User: What surface of the ABM domain-containing protein from Agromyces does this minibinder cover?

Target: MRRIGDCRTARDRRSLWAAPPSAPISSTRKWCDMAIKVIIEMKAQPGRRDELRRLLDDLVATRGRGRRGFLGSTRYEVLDDPDLLVEIADWDSVEARMEHLEDAMATNAFGPLAELMAEPFRVTVVSPLE

Starting binder: MSEREELIEELQKAKEKMFKEAKEEAEEEIKKKGLSPRERRRARRILSLIYDQIAINYLRVLMKIKRQ

Expert: It covers a largely hydrophobic surface running from the target's helical M98, L101, M105 and F110 to F121 in a loop and V123 in a strand, bordered by the charged E95, R97, E102 and E115. Binder helix 2 makes most of the contacts, with help from helix 1. All structures and binding outcomes here are computed, with no experiment behind them. Each variant is compared with the best design so far, called the template.

User: Binder Y51 lies against target M98, L101 and E102, hydrogen bonding to the last, while binder M63 covers target A114 and M117 through P120. Gain, loss or no change from Y51A/M63K?

Expert: A large predicted loss. No reliable pose emerges. Removing the ring and putting a charge in place of methionine could each spoil the packing.

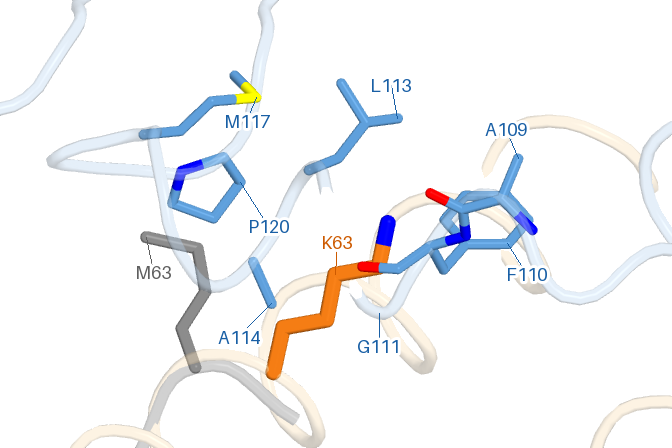
M63K, overlaid on the template's pose near target A114, M117 and P120, with the old side chain gray, the new one orange and target residues blue. These views use one predicted model apiece and draw its polar contacts as dashes; some don't hold up in repeat predictions, and the text doesn't count them.

User: Binder E16 grazes target M105 and A106, and binder Y58 rests on target F110. Does E16I/Y58F retain less affinity than the template?

Expert: No, predicted affinity is about the same, so the template stays. I16 skims target M105 and F58 still meets target F110, suggesting the hydroxyl is dispensable.

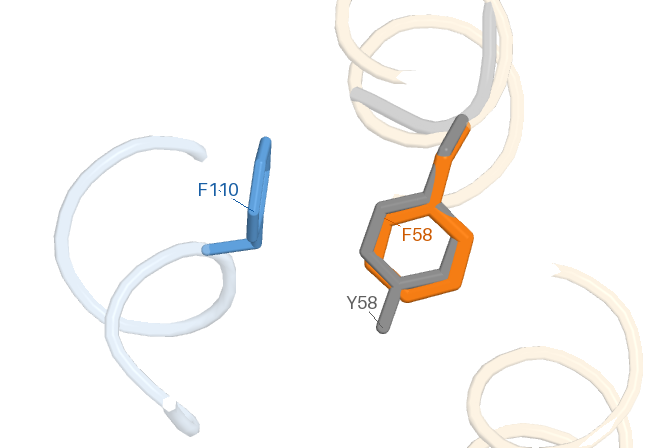
Y58F beside target F110.

User: Binder F19 touches target M105, and binder M63 sits by the target's M117 loop. Does F19L/M63Q bind less well?

Expert: Yes, far less well in the prediction, with no dependable pose. The lost aromatic ring, the polar glutamine or both may be responsible.

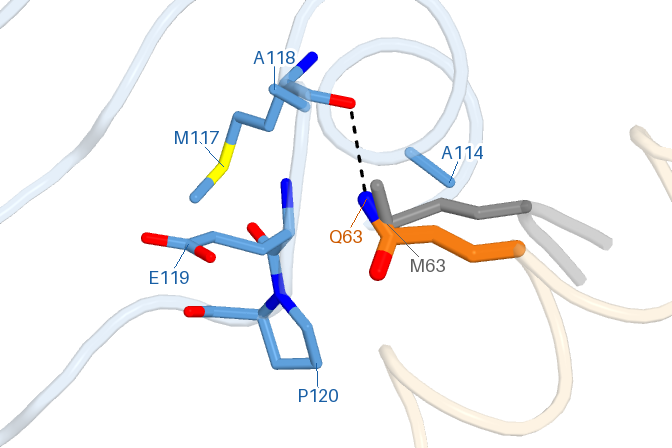
M63Q with target A114 and M117 through P120.

User: Binder K23 forms a salt bridge with target E102, and binder I56 contacts target F121. Characterise the outcome of K23Y/I56L.

Expert: Predicted binding is severely impaired. The binder cannot be placed with confidence. Tyrosine gives up the charge pair and leucine branches differently, and either might matter.

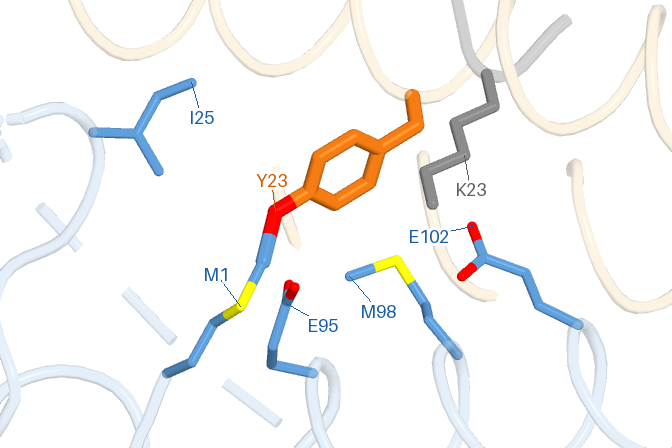
K23Y with target E95, M98 and E102.

User: Binder I54, on helix 2, has no steady target contact, and binder E16 only brushes the surface. How does E16D/I54K rate?

Expert: Very harmful to binding, the prediction suggests. There is no trustworthy pose, and the old contacts don't explain why. The swaps might destabilise the binder's own helices.

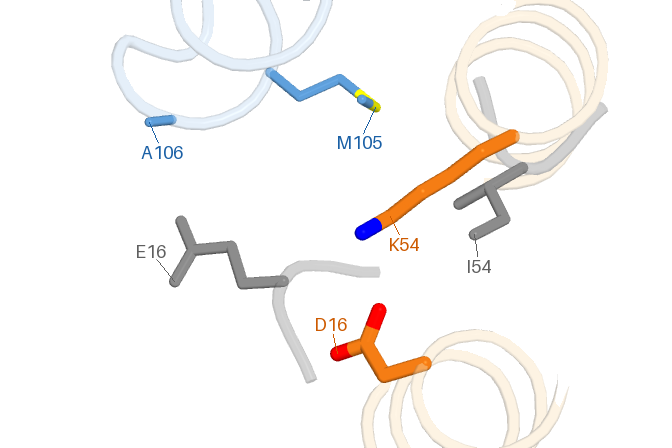
I54K and E16D with target M105 and A106.

User: Binder Q12 barely reaches target T107 and N108. Binder S48 hydrogen bonds to target R97 and touches M98. How does Q12K/S48L change affinity?

Expert: It is predicted to raise it greatly, and this variant becomes the template. L48 nestles against target V94, R97, M98 and V125. K12 lies along target M105 and A106, hydrogen bonding to the A106 backbone, although binder K15 loses its bond to the target's M105 backbone. Leucine probably suits that mostly nonpolar niche better than serine, but neither swap can be credited alone.

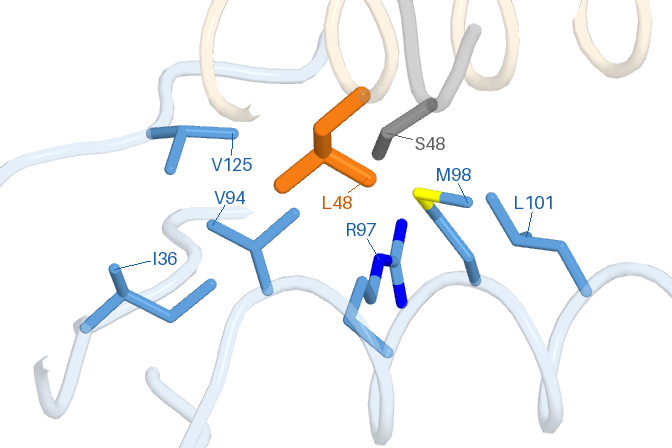
S48L among target V94, R97, M98 and V125.

User: Binder M63 now touches target A114 and A118 through P120, and binder R67 hydrogen bonds to the target backbone at A114 and M117. Gain, loss or no change from M63Y/R67Y?

Expert: A heavy computed loss, leaving no convincing pose. Two bulky rings may crowd the loop, and tyrosine is unlikely to reproduce arginine's hydrogen bonds.

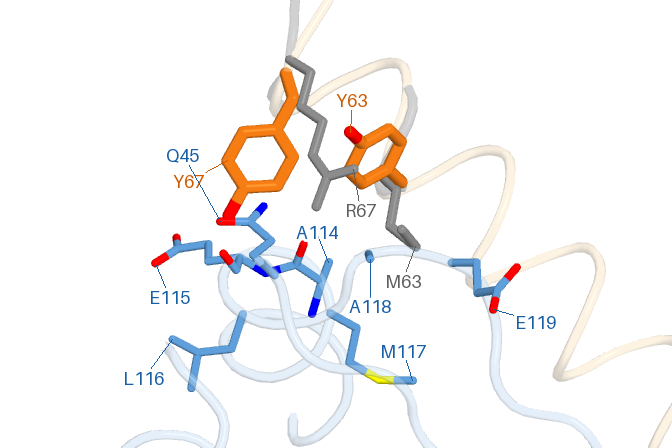
M63Y and R67Y, overlaid on the template's pose near target A114 through E119.

User: Binder A55 touches target F110, and binder L59 meets target L113, A114, M117 and F121. Does A55V/L59M retain less affinity?

Expert: No, it is predicted to hold more, and both swaps join the template. V55 reaches target L101 and F121 as well as F110. M59 keeps leucine's partners and adds target F110 and P120. Together, the larger valine and flexible methionine seem to fill the hydrophobic centre more completely.

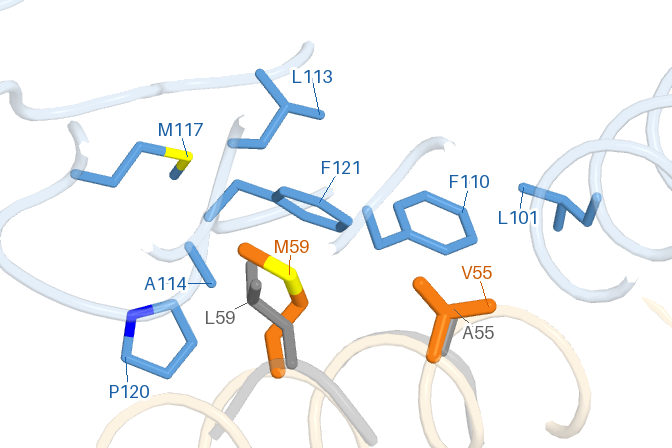
L59M and A55V against target L101, F110, M117 and F121.

User: Binder S36 sits in a loop without steady target contact, and binder R44 pairs with target E95. Does S36G/R44L bind less well?

Expert: No, about as well in the model, and neither swap is kept. L44 only grazes target V94 and E95, so the salt bridge appears to contribute little.

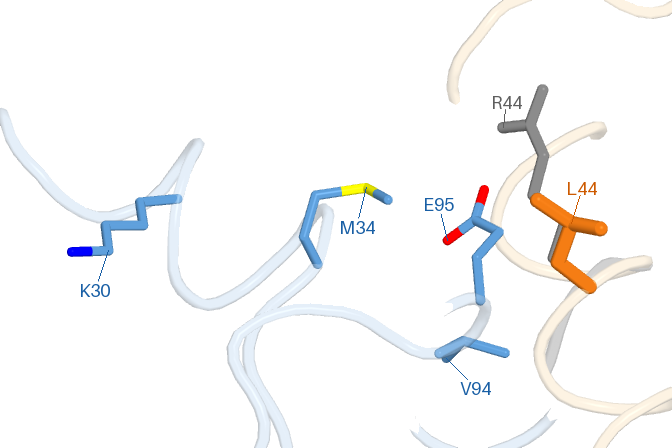
R44L near target V94 and E95.

User: Binder Y51 still contacts target M98, L101 and E102, and binder K66 makes a salt bridge with target E115. Characterise Y51E/K66R.

Expert: Modelled binding is badly impaired, and no pose is reliable. Arginine preserves the positive charge, so suspicion falls on E51, which removes a ring and could repel target E102.

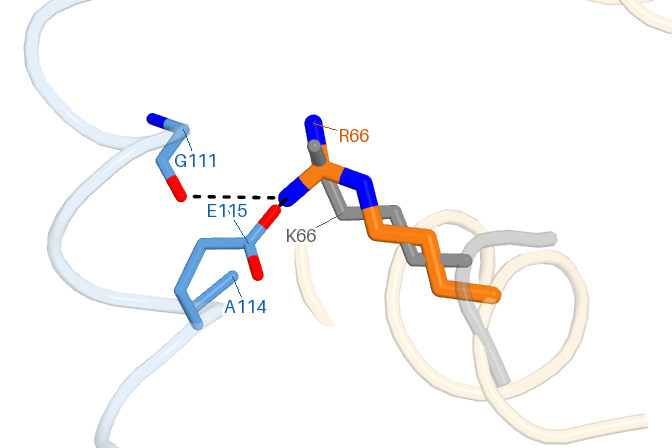
K66R with target G111, A114 and E115.

User: Binder F19 now rests on target L101, E102 and M105, while binder R67 bonds to the target backbone. Rate F19Y/R67Q.

Expert: Most likely very harmful, going by the prediction. Its placement is uncertain. The added hydroxyl may fit poorly, or the shorter glutamine may miss the backbone.

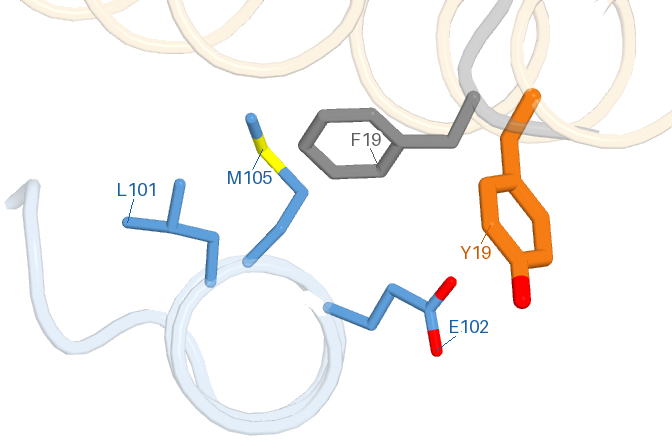
F19Y, overlaid on the template's pose beside target L101, E102 and M105.

User: Binder K31, on helix 1, has no lasting target contact. Binder M63 meets target A114, M117, E119 and P120. How does K31R/M63I change affinity?

Expert: It is expected to leave it about unchanged, so the template stands. I63 touches the same residues, suggesting another aliphatic side chain can serve here.

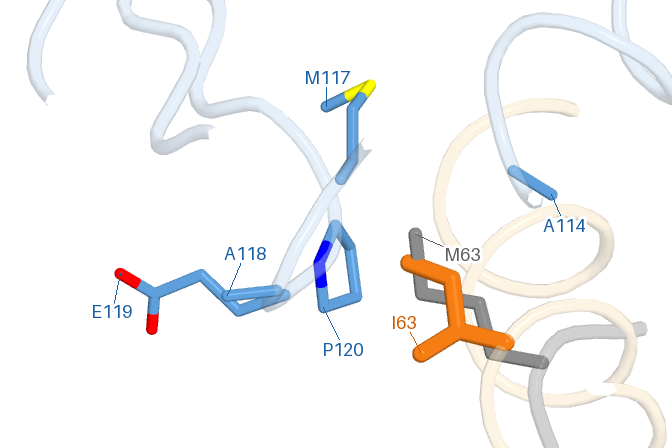
M63I with target A114, M117, E119 and P120.

User: Binder E16 now leans on target M105. Paired with that same swap by the loop, is E16M/M63I a gain, a loss or no change?

Expert: No real change is predicted, and it is not adopted. M16 contacts target M105 and A106, while I63 trades target M117 for A118. Extra contact at position 16 apparently adds little.

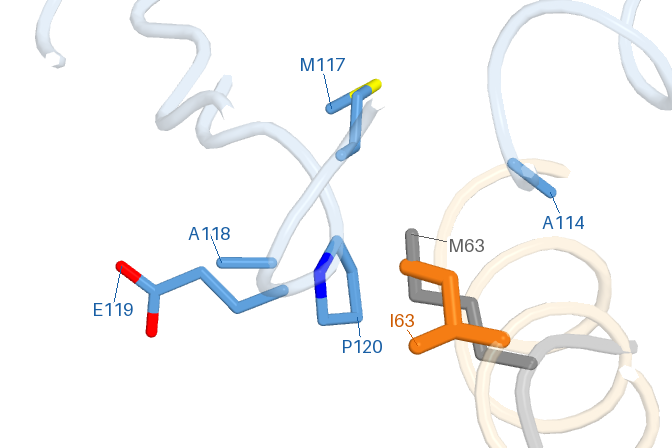
M63I beside target A114 and A118 through P120.

User: Binder R44 pairs with target E95, and binder I56 sits on target F121. Does R44L/I56V retain less affinity?

Expert: No, computed affinity is similar, and the template remains. L44 now touches target L16, and V56 keeps target F121. Valine shares isoleucine's branching near the backbone, which may preserve the fit.

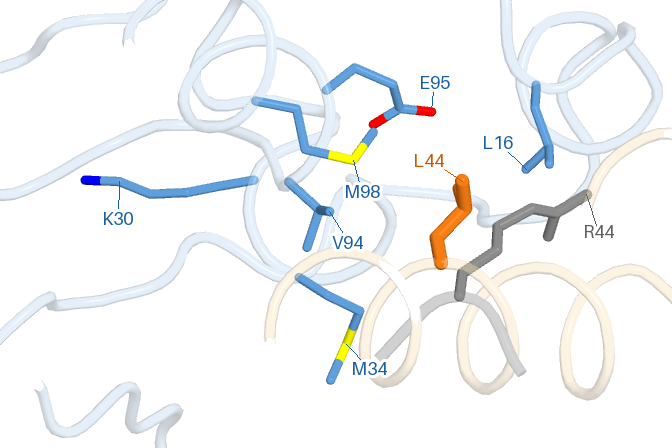
R44L with target L16, V94 and E95.

User: Binder I56 and M63 both contact the target loop spanning M117 to F121. Does I56V/M63I bind less well?

Expert: No, it is modelled to bind about as well, again leaving the template in place. V56 holds target F121, and I63 holds target A114, E119 and P120. These conservative swaps seem to retain enough packing.

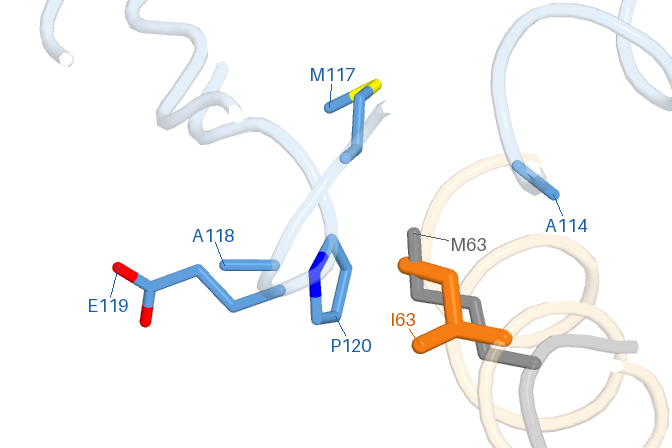
M63I near target A114, E119 and P120.

User: Binder F19 covers target L101, E102 and M105, and binder I56 meets target F121. Characterise F19H/I56M.

Expert: Binding is predicted to be sharply impaired, with no credible pose. Histidine is more polar than phenylalanine, and methionine lacks isoleucine's branching. Either could disturb the fit.

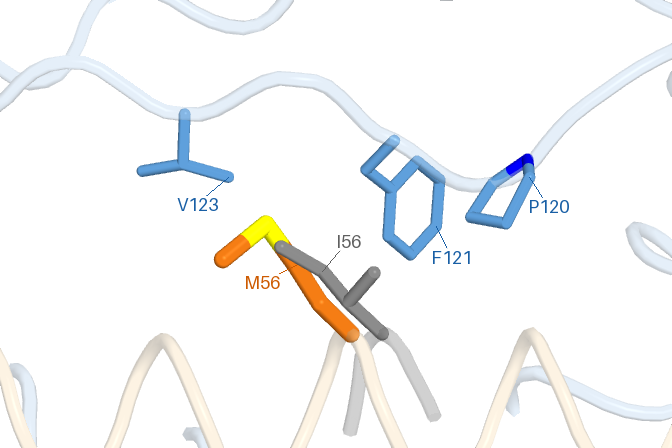
I56M with target P120, F121 and V123.

User: Binder E16 touches target M105, and binder M63 lies against target A114 and the adjoining loop. Rate E16Y/M63F.

Expert: Harmful to predicted binding. Y16 reaches target E102, M105 and A106, and F63 adds target A118, but binder M59 loses target L113. The rings may gain peripheral contact at the expense of central packing.

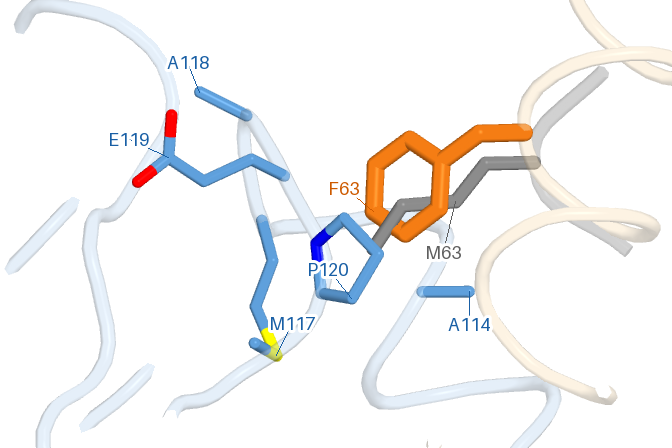
M63F against target A114 and M117 through P120.

User: Binder R44 has its salt bridge to target E95, and binder Y58 lies on target M105 and F110. How does R44F/Y58D change affinity?

Expert: It is predicted to lower it greatly. The pose shifts, F44 meets target W31, and D58 keeps only target M105. Binder K12, M59 and L62 lose packing against target M105, M117 and A114, respectively. Since position 44 tolerates leucine, a charge replacing the ring beside target F110 is the likelier cause, though it is not isolated.

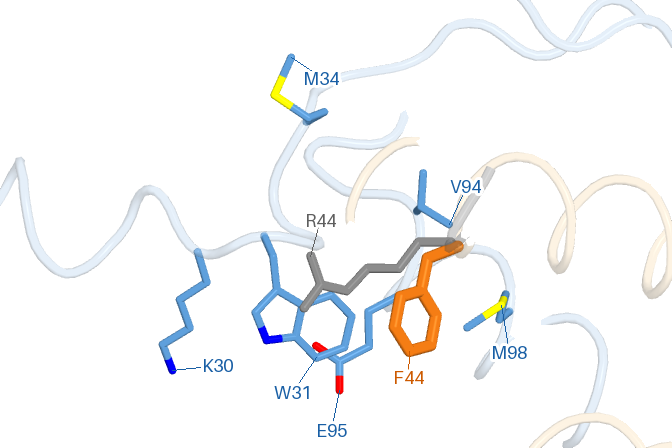
R44F with target W31, M34 and E95.

User: Which design is best overall, and what does this target want from a binder?

Expert: The best carries Q12K/S48L/A55V/L59M and is predicted to bind far better than the start, with a confidently modelled interface.

Final binder: MSEREELIEELKKAKEKMFKEAKEEAEEEIKKKGLSPRERRRARRILLLIYDQIVINYMRVLMKIKRQ

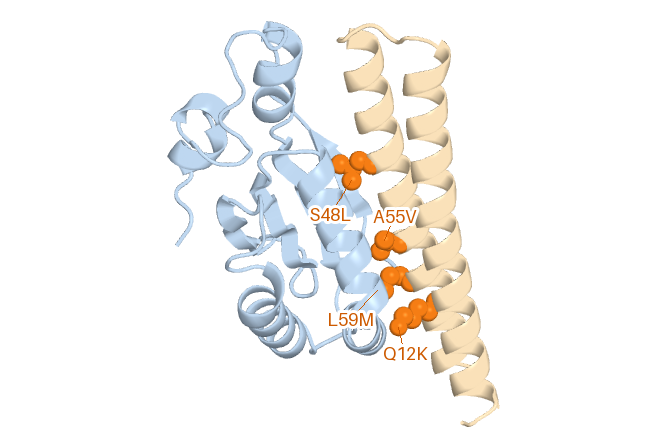
The final complex, with the target pale blue, the binder pale orange and side chains that differ from the start as orange spheres.

The predictions favor a well-filled hydrophobic face on binder helix 2: leucine at 48 against target V94, M98 and V125, and valine at 55 with methionine at 59 over target F110 and F121. Lysine at 12 adds a backbone hydrogen bond from helix 1. These gains come in pairs, so each swap's share is unknown.

They also favor keeping binder F19 and Y51, an aromatic ring at 58, isoleucine or valine at 56, and methionine or isoleucine at 63. The best design retains binder R67's backbone bonds and the salt bridge from binder D52 to target R97, though D52 is never varied. Binder positions 16 and 44 accept aliphatic residues without clear benefit.

They disfavor acidic residues at 51 or 58, polar or aromatic residues at 63, leucine or methionine at 56, and possibly a charge at 54. Each of these warnings is an inference from paired swaps.